The target was the addiction module toxin RelE from Puniceicoccales.

Target sequence: MFTIYYDGEAETLIEELSAKARAEELNRDEKDLYRKIRKALQYLETNPRHPGLSSHEIDVLTEKYGVRIWESYLENKKAGARRMFWIYGPETKEITIVGIEKHPEPGRGFARVKLATKAIKRANDNQKRPKK

Starting antibody Fv, with heavy (H:) and light (L:) chains each numbered sequentially: VH: EVQLVESGGGLVQPGGSLRLSCAASGFDFDLYSMNWVRQAPGKGLEWVANIGDATGIQYYVDSVRGRFTISRDNAKNSLYLQMNSLRAEDTAVYYCARGKLSEFSLINNYFDYWGQGTLVTVSS VL: DIQMTQSPSTLSASVGDRVTITCRASQSISNNLAWYQQKPRKAPKLLIYKADELESGVPSRFSGSGSGTEFTLTISSLQPDDFATYYCQQYEDFPYTFGGGTKVEIK

Computed backbone of the complex, before any changes:
């Protein structure tokens, strides 16, 4: 079981959705996004390799950020399907969400993806530490 | 208005089976984890089972694991508890309870709405 | 499993009294504690979540405090509607567990 943390704009989105959910004020599009994020996070906590996530490492983002960057899909994989980006860490048994797409965007690749860096920097620093 | 209505309780012999239903209305059922909580006559509350909103992952108290099955049908806004191999100690009022919306965790659930309960009596 | 020890089991009080009910967890549950009120032959009603957050519609005479292993529910001035049984519940980990209950009776 992993502990999930949120960074940057992903944290802001989660806080906004959680507050609206608590107040029962989610609109239709927000309910749809909330369901999909909640499902992805529930799988991620128990099994990051769950087939429903379609998780895979993104080599170009890993190279750019210096830690392994994982992509999972919030919905059935198709053109424009919303993506969630995450890392293992910074500590053992942790996962940090570093990006969540709010809207479907077909044909976007990874060139415009901007990820939160606070947890990435900590994870980078941890990788450089001698073990034991 | 949020409503949870349990049904299916009754008298059953030890070793028998019973299926409880909970009909939900007044909220988006598929956004909430759902729970069964029971209360033996004159006793306190005991959580029995949870089923997740998105993934349908199921959790049970140890005393019912392997005998009870929680399930849901989101199209029918309904929660179920299939109870097999019933024992005298399963005698209780069974409540359907809604897990509070807002947490992005499998675990952090408290119960903001409860049904009226349905009585299950296991006796020879 | 996380055991919840609730005290007292029964409490006699008069209208207007300050009532304090305590709940102790066998291990730290952070602030993952809820309080419920239950009247005879009725379902429980949520009063407090996250140890000290008042549920919507609950009178302000109810308050909660604590974290870690020790928690209290306080009714600042007991009203006739408050004679009931009160339960704490931890939701830190499965299985969720309740305290044994505190019955608040008319003195």
């Amino acid at each position: 079981m992993f502990t999930i943390y949120y960074d940057g704009e992903a944290e802001t989105l989660i806080e906004e959705l959680s507050a609206k959910a608590r107040a029962e004020e989610l609109n239709r599009d927000e309910k749809d996004l909330y369901r999909k994020i909640r499902k992805a996070l529930q799988y991620l906590e128990t099994n990051p390799r769950h087939p429903g996530l379609s998780s895979h490492e993104i080599d170009v983002l890993t190279e750019k950020y210096g830690v392994r960057i994982w992509e999972s899909y919030l919905e059935n994989k198709k053109a424009g399907a919303r993506r969630m980006f995450w890392i293992y860490g910074p500590e053992t048994k942790e996962i940090t969400i570093v990006g969540i797409e709010k809207h479907p965007e077909p044909g976007r690749g990874f060139a415009r993806v901007k990820l939160a860096t606070k947890a990435i920097k900590r994870a980078n620093d941890n990788q450089k530490r001698p073990k034991k | 208005e949020v409503q949870l209505v349990e049904s299916g309780g009754g008298l059953v012999q030890p070793g028998g089976s019973l299926r409880l239903s909970c009909a939900a209305s007044g909220f988006d059922f598929d956004l909430y984890s759902m729970n069964w909580v029971r209360q033996a006559p004159g006793k306190g509350l005991e959580w029995v089972a949870n089923i997740g909103d998105a993934t349908g992952i199921q959790y049970y108290v140890d005393s019912v694991r392997g005998r009870f099955t929680i399930s849901r049908d989101n199209a029918k806004n309904s929660l179920y508890l299939q109870m097999n191999s019933l024992r005298a100690e399963d005698t209780a009022v069974y409540y359907c309870a809604r897990g509070k919306l807002s947490e992005f965790s499998l675990i952090n659930n408290y119960f903001d709405y409860w049904g009226q309960g349905t009585l299950v009596t296991v006796s020879s | 499993d996380i055991q919840m020890t609730q005290s007292p089991s029964t409490l006699s009080a008069s209208v207007g009294d300050r009532v304090t009910i305590t709940c102790r967890a066998s291990q730290s549950i952070s602030n993952n504690l809820a309080w419920y009120q239950q009247k005879p032959r009725k379902a429980p009603k949520l009063l407090i979540y996250k140890a000290d957050e008042l549920e919507s519609g609950v009178p302000s005479r109810f308050s909660g405090s604590g974290s870690g292993t020790e928690f209290t529910l306080t009714i600042s001035s007991l009203q006739p509607d408050d004679f009931a049984t009160y339960y704490c519940q931890q939701y830190e980990d499965f299985p969720y567990t309740f305290g044994g209950g505190t019955k608040v009776e008319i003195k």

All structures and changes in binding described here were computed, not measured.

## Trial 1: CDR-H1 and CDR-H3

H:L31E + H:L101Y was predicted to be severely damaging. In CDR-H1, H:L31 had lain against target K31, Y34 and R35 (target residues carry no prefix), while H:L101 in CDR-H3 had no stable contact. The variant could not be placed reliably. Losing leucine's nonpolar surface may have hurt, but the two effects could not be separated.

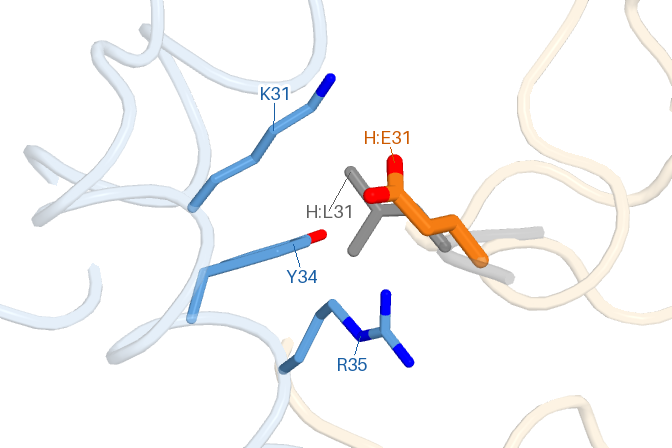
H:L31E is shown with target K31, Y34 and R35, the old side chain in gray, the new in orange and the target residues in blue. The close-ups each come from a single predicted structure, whose polar contacts are dashed; the text counts only contacts that most of the models share.

## Trial 2: CDR-H1

H:Y32K underperformed the starting design in silico. The tyrosine had only grazed E24, and although lysine might have paired with that acid, no dependable complex emerged. So faint a contact did not explain the loss.

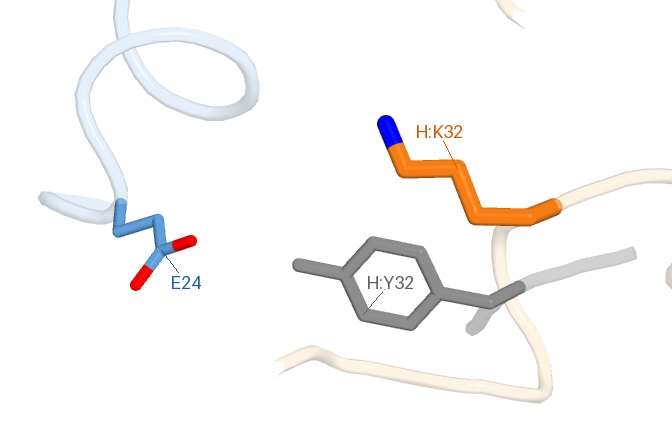
H:Y32K is shown near target E24.

## Trial 3: CDR-H2 and CDR-H3

The predicted effect of H:D53Y + H:S102N was strongly negative. H:D53 in CDR-H2 had formed a salt bridge with R38 and a hydrogen bond to Q42, whereas H:S102 had no consistent partner. The variant's placement was uncertain, but trading a compact acid for a bulky neutral ring seemed the likelier cause.

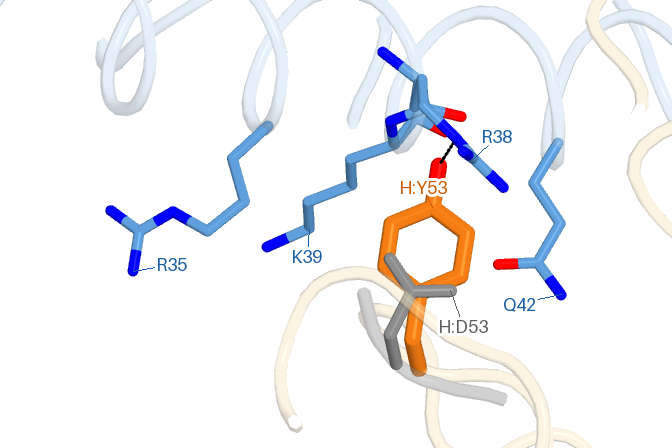
H:D53Y is shown with target R35, R38, K39 and Q42.

## Trial 4: CDR-H1

H:L31F alone was predicted to diminish binding, and it gave no trustworthy model of the complex. Phenylalanine kept the position hydrophobic, so the site against K31, Y34 and R35 probably depended on leucine's size and shape as well.

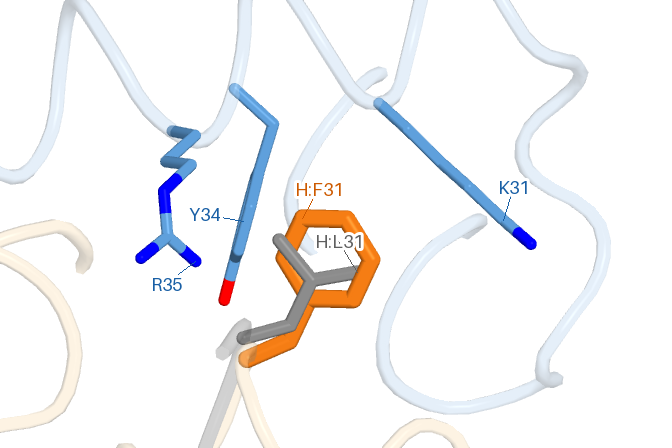
H:L31F is shown with target K31, Y34 and R35.

## Trial 5: CDR-H2 and the light framework

H:A54T + L:Y49Q was inferior by the score. H:A54 had rested against K39, while the framework residue L:Y49 made no lasting target contact. Threonine's branch might have crowded the interface, or the framework mutation might have acted indirectly; the model was too uncertain to tell.

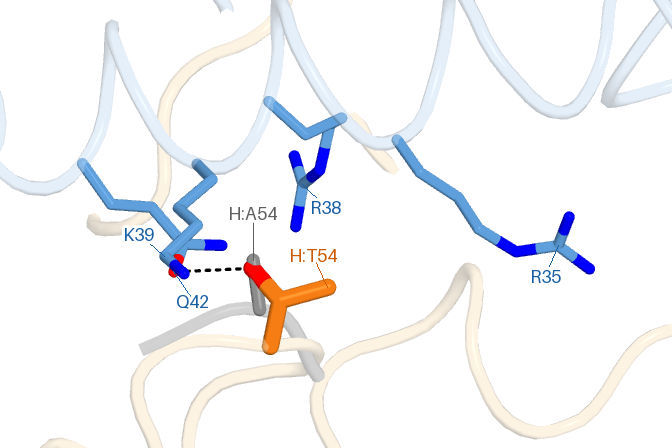
H:A54T is shown with target R35, R38, K39 and Q42.

## Trial 6: CDR-H3

H:S102E + H:N108H was predicted to be tolerated, with no clear gain. Neither original residue had engaged the target consistently. The glutamate brushed R22 without forming a salt bridge, and the histidine found no partner, so the original working design was kept.

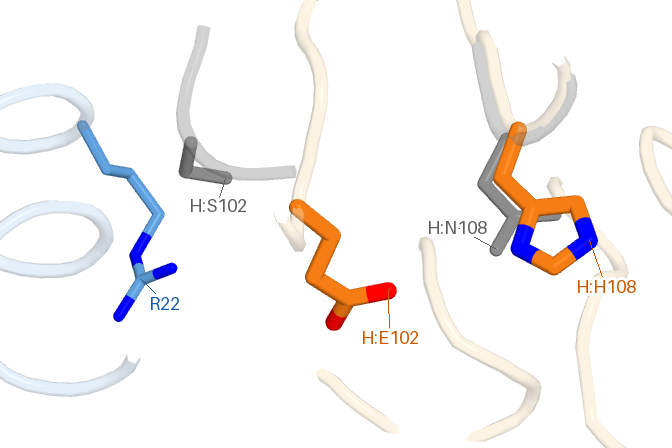
H:S102E + H:N108H is shown near target R22, with the old binder laid onto the new pose.

## Trial 7: CDR-H2 and CDR-H3

H:G52L + H:F104M outperformed the start by a wide margin in silico and became the working design. Leucine added packing against Q42 where glycine had offered no side chain. H:F104 had contacted I14, S18, Y34, I37, R38 and L41, yet the methionine only skimmed I4 and Y6.

Elsewhere, H:D30 gained a salt bridge with K31, H:I57 met Y43 and H:L106 met R38, while H:R98 lost its salt bridge with E24. Giving up the ring may have let the loops settle better, but neither mutation was tested alone.

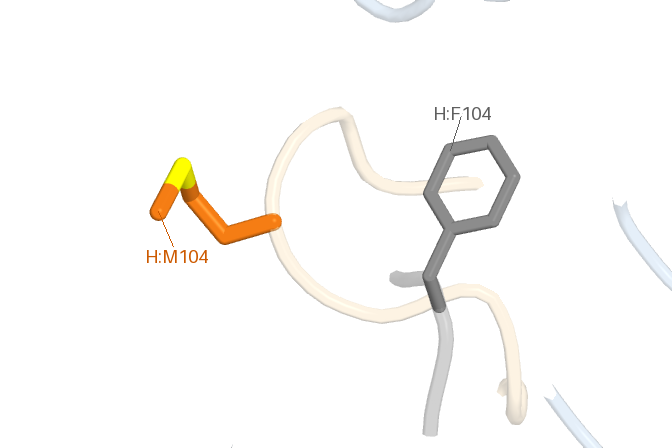
H:F104M is shown with the old binder laid onto the new pose and no target residue close enough to draw.

## Trial 8: CDR-H1 and CDR-H2

H:D30L + H:A54P was predicted to diminish binding sharply. Leucine touched R35 but could not replace the aspartate's salt bridges with K31 and R35. Proline kept alanine's contacts with R38 and K39 and added R35. Its neighbour H:D53 switched its salt bridge from R38 to R35 and bonded to Q42 through the backbone instead. Both lost charge and a constrained loop were plausible causes.

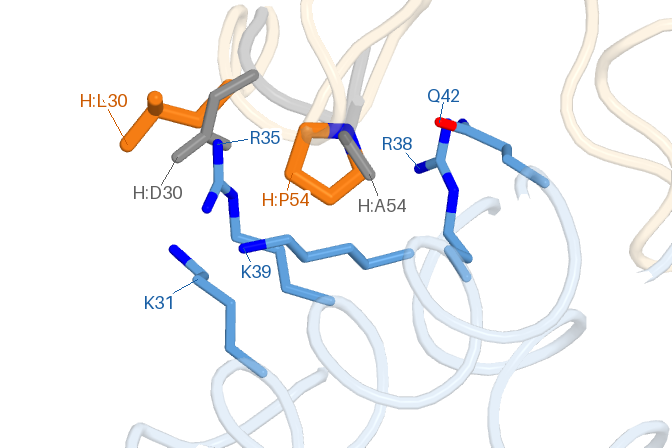
H:D30L + H:A54P is shown with target K31, R35, R38, K39 and Q42.

## Trial 9: CDR-H3

The predicted effect of H:D112G was neutral, and it was not adopted. Neither residue at this position, at the base of CDR-H3, held a target contact. H:L31 slipped off K31 at no evident cost.

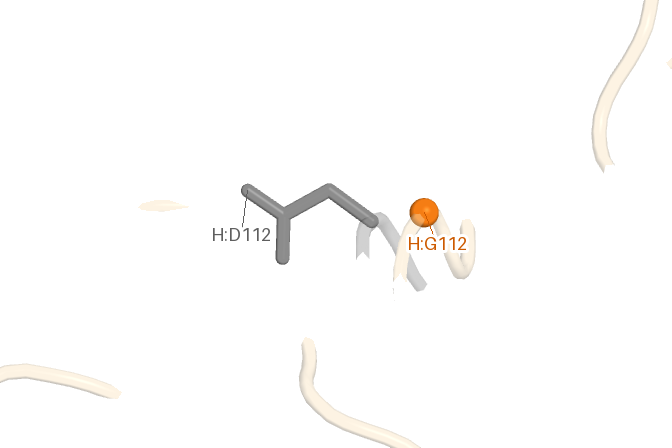
H:D112G is shown with no target residue close enough to draw.

## Trial 10: CDR-H2 and CDR-H3

H:I57M + H:K100F was predicted to boost binding and was carried forward. The longer methionine retained Y43 and reached T46. H:K100 had by then no stable contact, whereas phenylalanine lay against R22, an arginine that should suit an aromatic ring better than another positive charge. Next door, H:L101 gained packing with S18 and Y34 and a backbone hydrogen bond to R22. Either mutation, or both, could have supplied the gain.

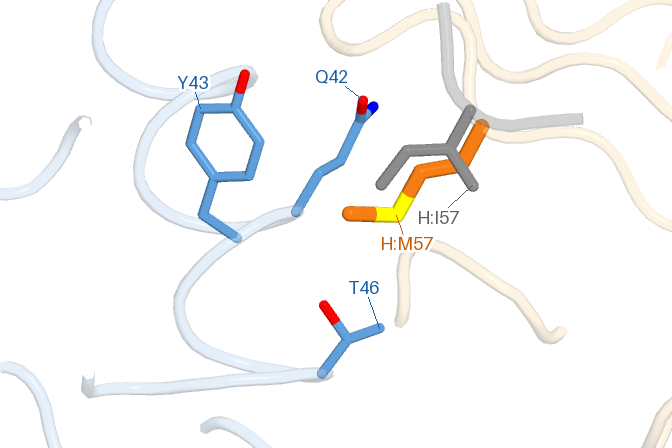
H:I57M is shown with target Q42, Y43 and T46.

## Trial 11: CDR-H1 and CDR-H2

By the score, H:D28N + H:T55K was far inferior to the working design. Asparagine removed a like-charge encounter with E24, but also the salt bridge with K31. H:T55 had nestled against K39, Q42 and Y43 and hydrogen-bonded to Q42; lysine, long and probably unwelcome beside K39, kept none of this. The binder shifted, and H:D30 also lost its salt bridge with K31.

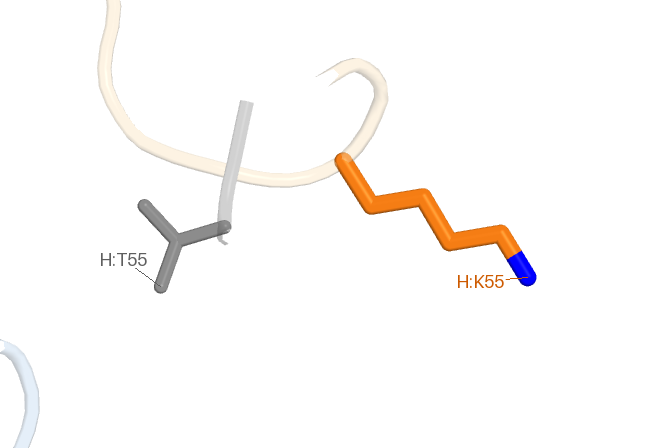
H:T55K is shown with the old binder laid onto the new pose and no target residue close enough to draw.

## Trial 12: CDR-H3

H:L106I performed on a par with the working design in silico and was set aside. Isoleucine kept L41 and Q42, gave up R38 and made a backbone hydrogen bond to E45. New contacts from H:L101 to A21 and L:F94 to M1 brought no net benefit. Either aliphatic shape appeared to fit.

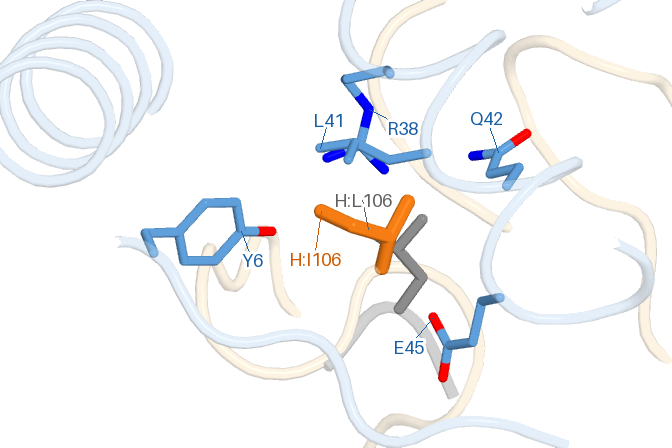
H:L106I is shown with target Y6, R38, L41, Q42 and E45.

## Trial 13: CDR-H1 and CDR-H3

H:Y32N + H:L101Q was predicted to be highly damaging. Asparagine lost the tyrosine's light touch on A21 and R22. Glutamine made a hydrogen bond to R38, but leucine's packing on S18, R22 and Y34 disappeared, along with the backbone bond to R22. That looked a poor exchange, though H:Y32N may have contributed.

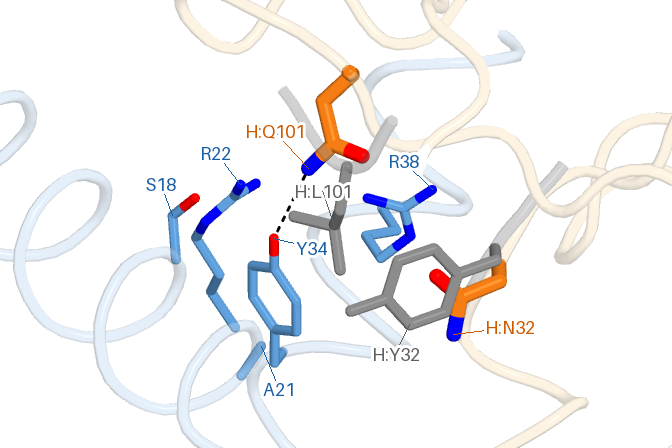
H:Y32N + H:L101Q is shown with target S18, A21, R22, Y34 and R38.

## Trial 14: CDR-H1 and CDR-H3

For H:D30N + H:F100R, the predicted effect was negative. Asparagine barely reached R35, forfeiting the salt bridges with K31 and R35. Arginine put a positive charge beside R22, where the ring had packed, and H:L101 lost S18 and Y34. Both mutations plausibly worsened the electrostatic match to this basic surface.

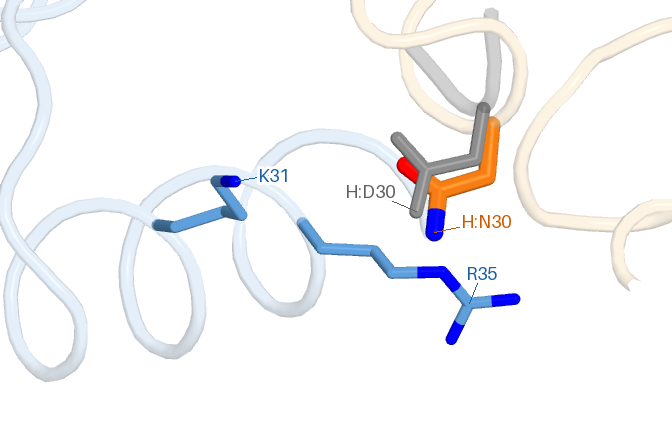
H:D30N is shown with target K31 and R35.

## Trial 15: CDR-H1 and CDR-H3

H:L31E + H:E103Y underperformed badly in silico. H:L31 had packed against Y34 and R35, while H:E103 had touched S18, formed a salt bridge with R22 and made a backbone hydrogen bond to Y6. No reliable complex was obtained. H:L31E had now appeared in two heavy losses, though never alone, and removing the acid opposite R22 could have added to this one.

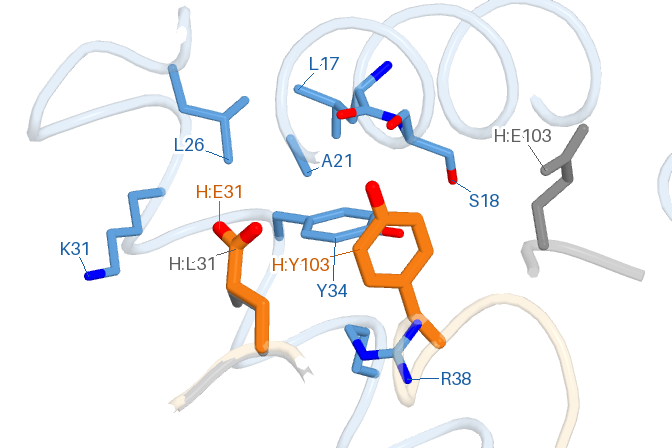
H:L31E + H:E103Y is shown with target residues including S18, K31, Y34 and R38, the variant laid onto the earlier design's pose.

## Trial 16: CDR-H3

H:G99A was predicted to be advantageous and joined the working design. Neither glycine nor alanine held a target contact. Further along the loop, however, H:S102 gained a backbone hydrogen bond to R38, H:E103 a hydrogen bond to S18, and H:M104 packing on Y6, while H:M57 left T46 and H:L101 left S18. Alanine restricts the backbone more than glycine and may have steadied a useful loop shape.

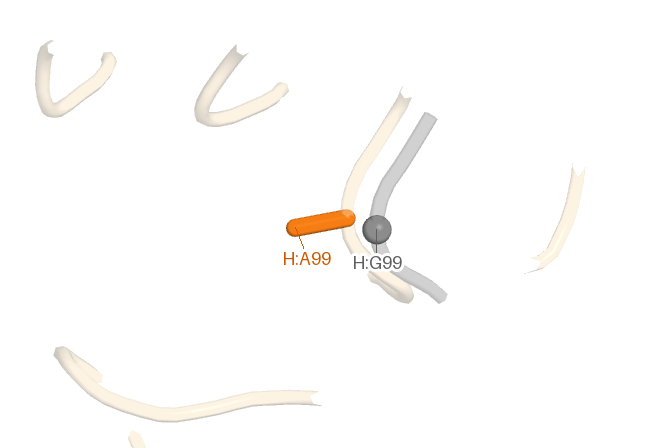
H:G99A is shown with no target residue close enough to draw.

## Trial 17: CDR-H3

H:L101E was predicted to weaken binding. Leucine's packing on R22 and Y34 and the backbone bond to R22 gave way to a glancing contact with S18. The binder moved, losing the salt bridge from H:D30 to K31 and the bond from H:S102 to R38. Even beside an arginine, this position seemed to need leucine's nonpolar fit more than a complementary charge.

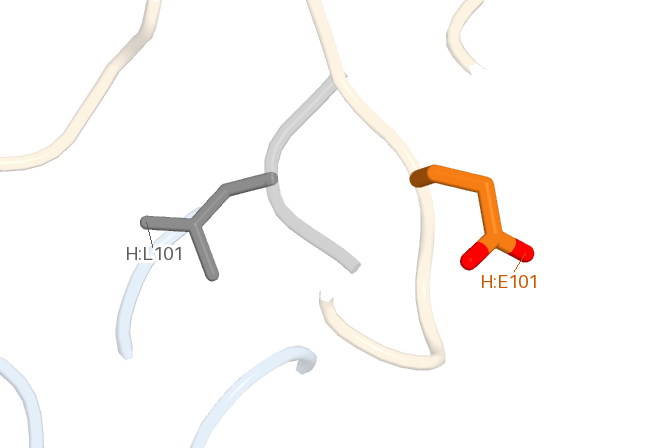
H:L101E is shown with the old binder laid onto the new pose and no target residue close enough to draw.

## The final design

The best design came from trial 16 and carried H:G52L + H:I57M + H:G99A + H:K100F + H:F104M. It was far superior to the start by the score, and its interface was modelled with confidence.

Final sequences: VH: EVQLVESGGGLVQPGGSLRLSCAASGFDFDLYSMNWVRQAPGKGLEWVANILDATGMQYYVDSVRGRFTISRDNAKNSLYLQMNSLRAEDTAVYYCARAFLSEMSLINNYFDYWGQGTLVTVSS VL: DIQMTQSPSTLSASVGDRVTITCRASQSISNNLAWYQQKPRKAPKLLIYKADELESGVPSRFSGSGSGTEFTLTISSLQPDDFATYYCQQYEDFPYTFGGGTKVEIK

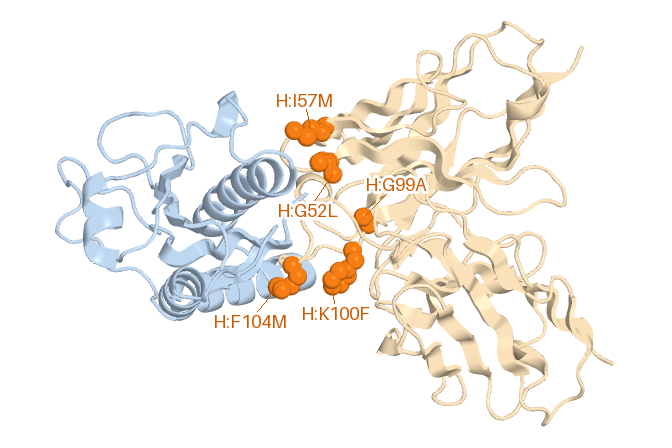
The whole final complex is shown with the target in pale blue, the binder in pale orange and the side chains that differ from the start as orange spheres.

## What the predictions favored

The heavy chain carried the interface, largely against the target's basic helix from K31 to Y43. The predictions favored acids facing its charges: H:D28 at K31, H:D30 at K31 and R35, and H:D53 at R38, with H:E103 opposite R22 nearby. Every variant that removed one did worse, although each carried a second mutation.

Among those charges, the models preferred well-fitted nonpolar side chains: leucine at H:31 and H:101 against Y34, phenylalanine at H:100 against R22, and leucine or isoleucine at H:106 against L41 and Q42. Around Q42 and Y43, small H:A54 and hydrogen-bonding H:T55 were flanked by H:L52 and H:M57. Methionine at H:104 was favored together with H:L52, and alanine at H:99 helped on its own without contacting the target.

The predictions argued against new positive charges near R22 or K39, polar replacements for the leucines at H:31 and H:101, a ring at H:31, and replacing H:Y32 despite its sparse contacts.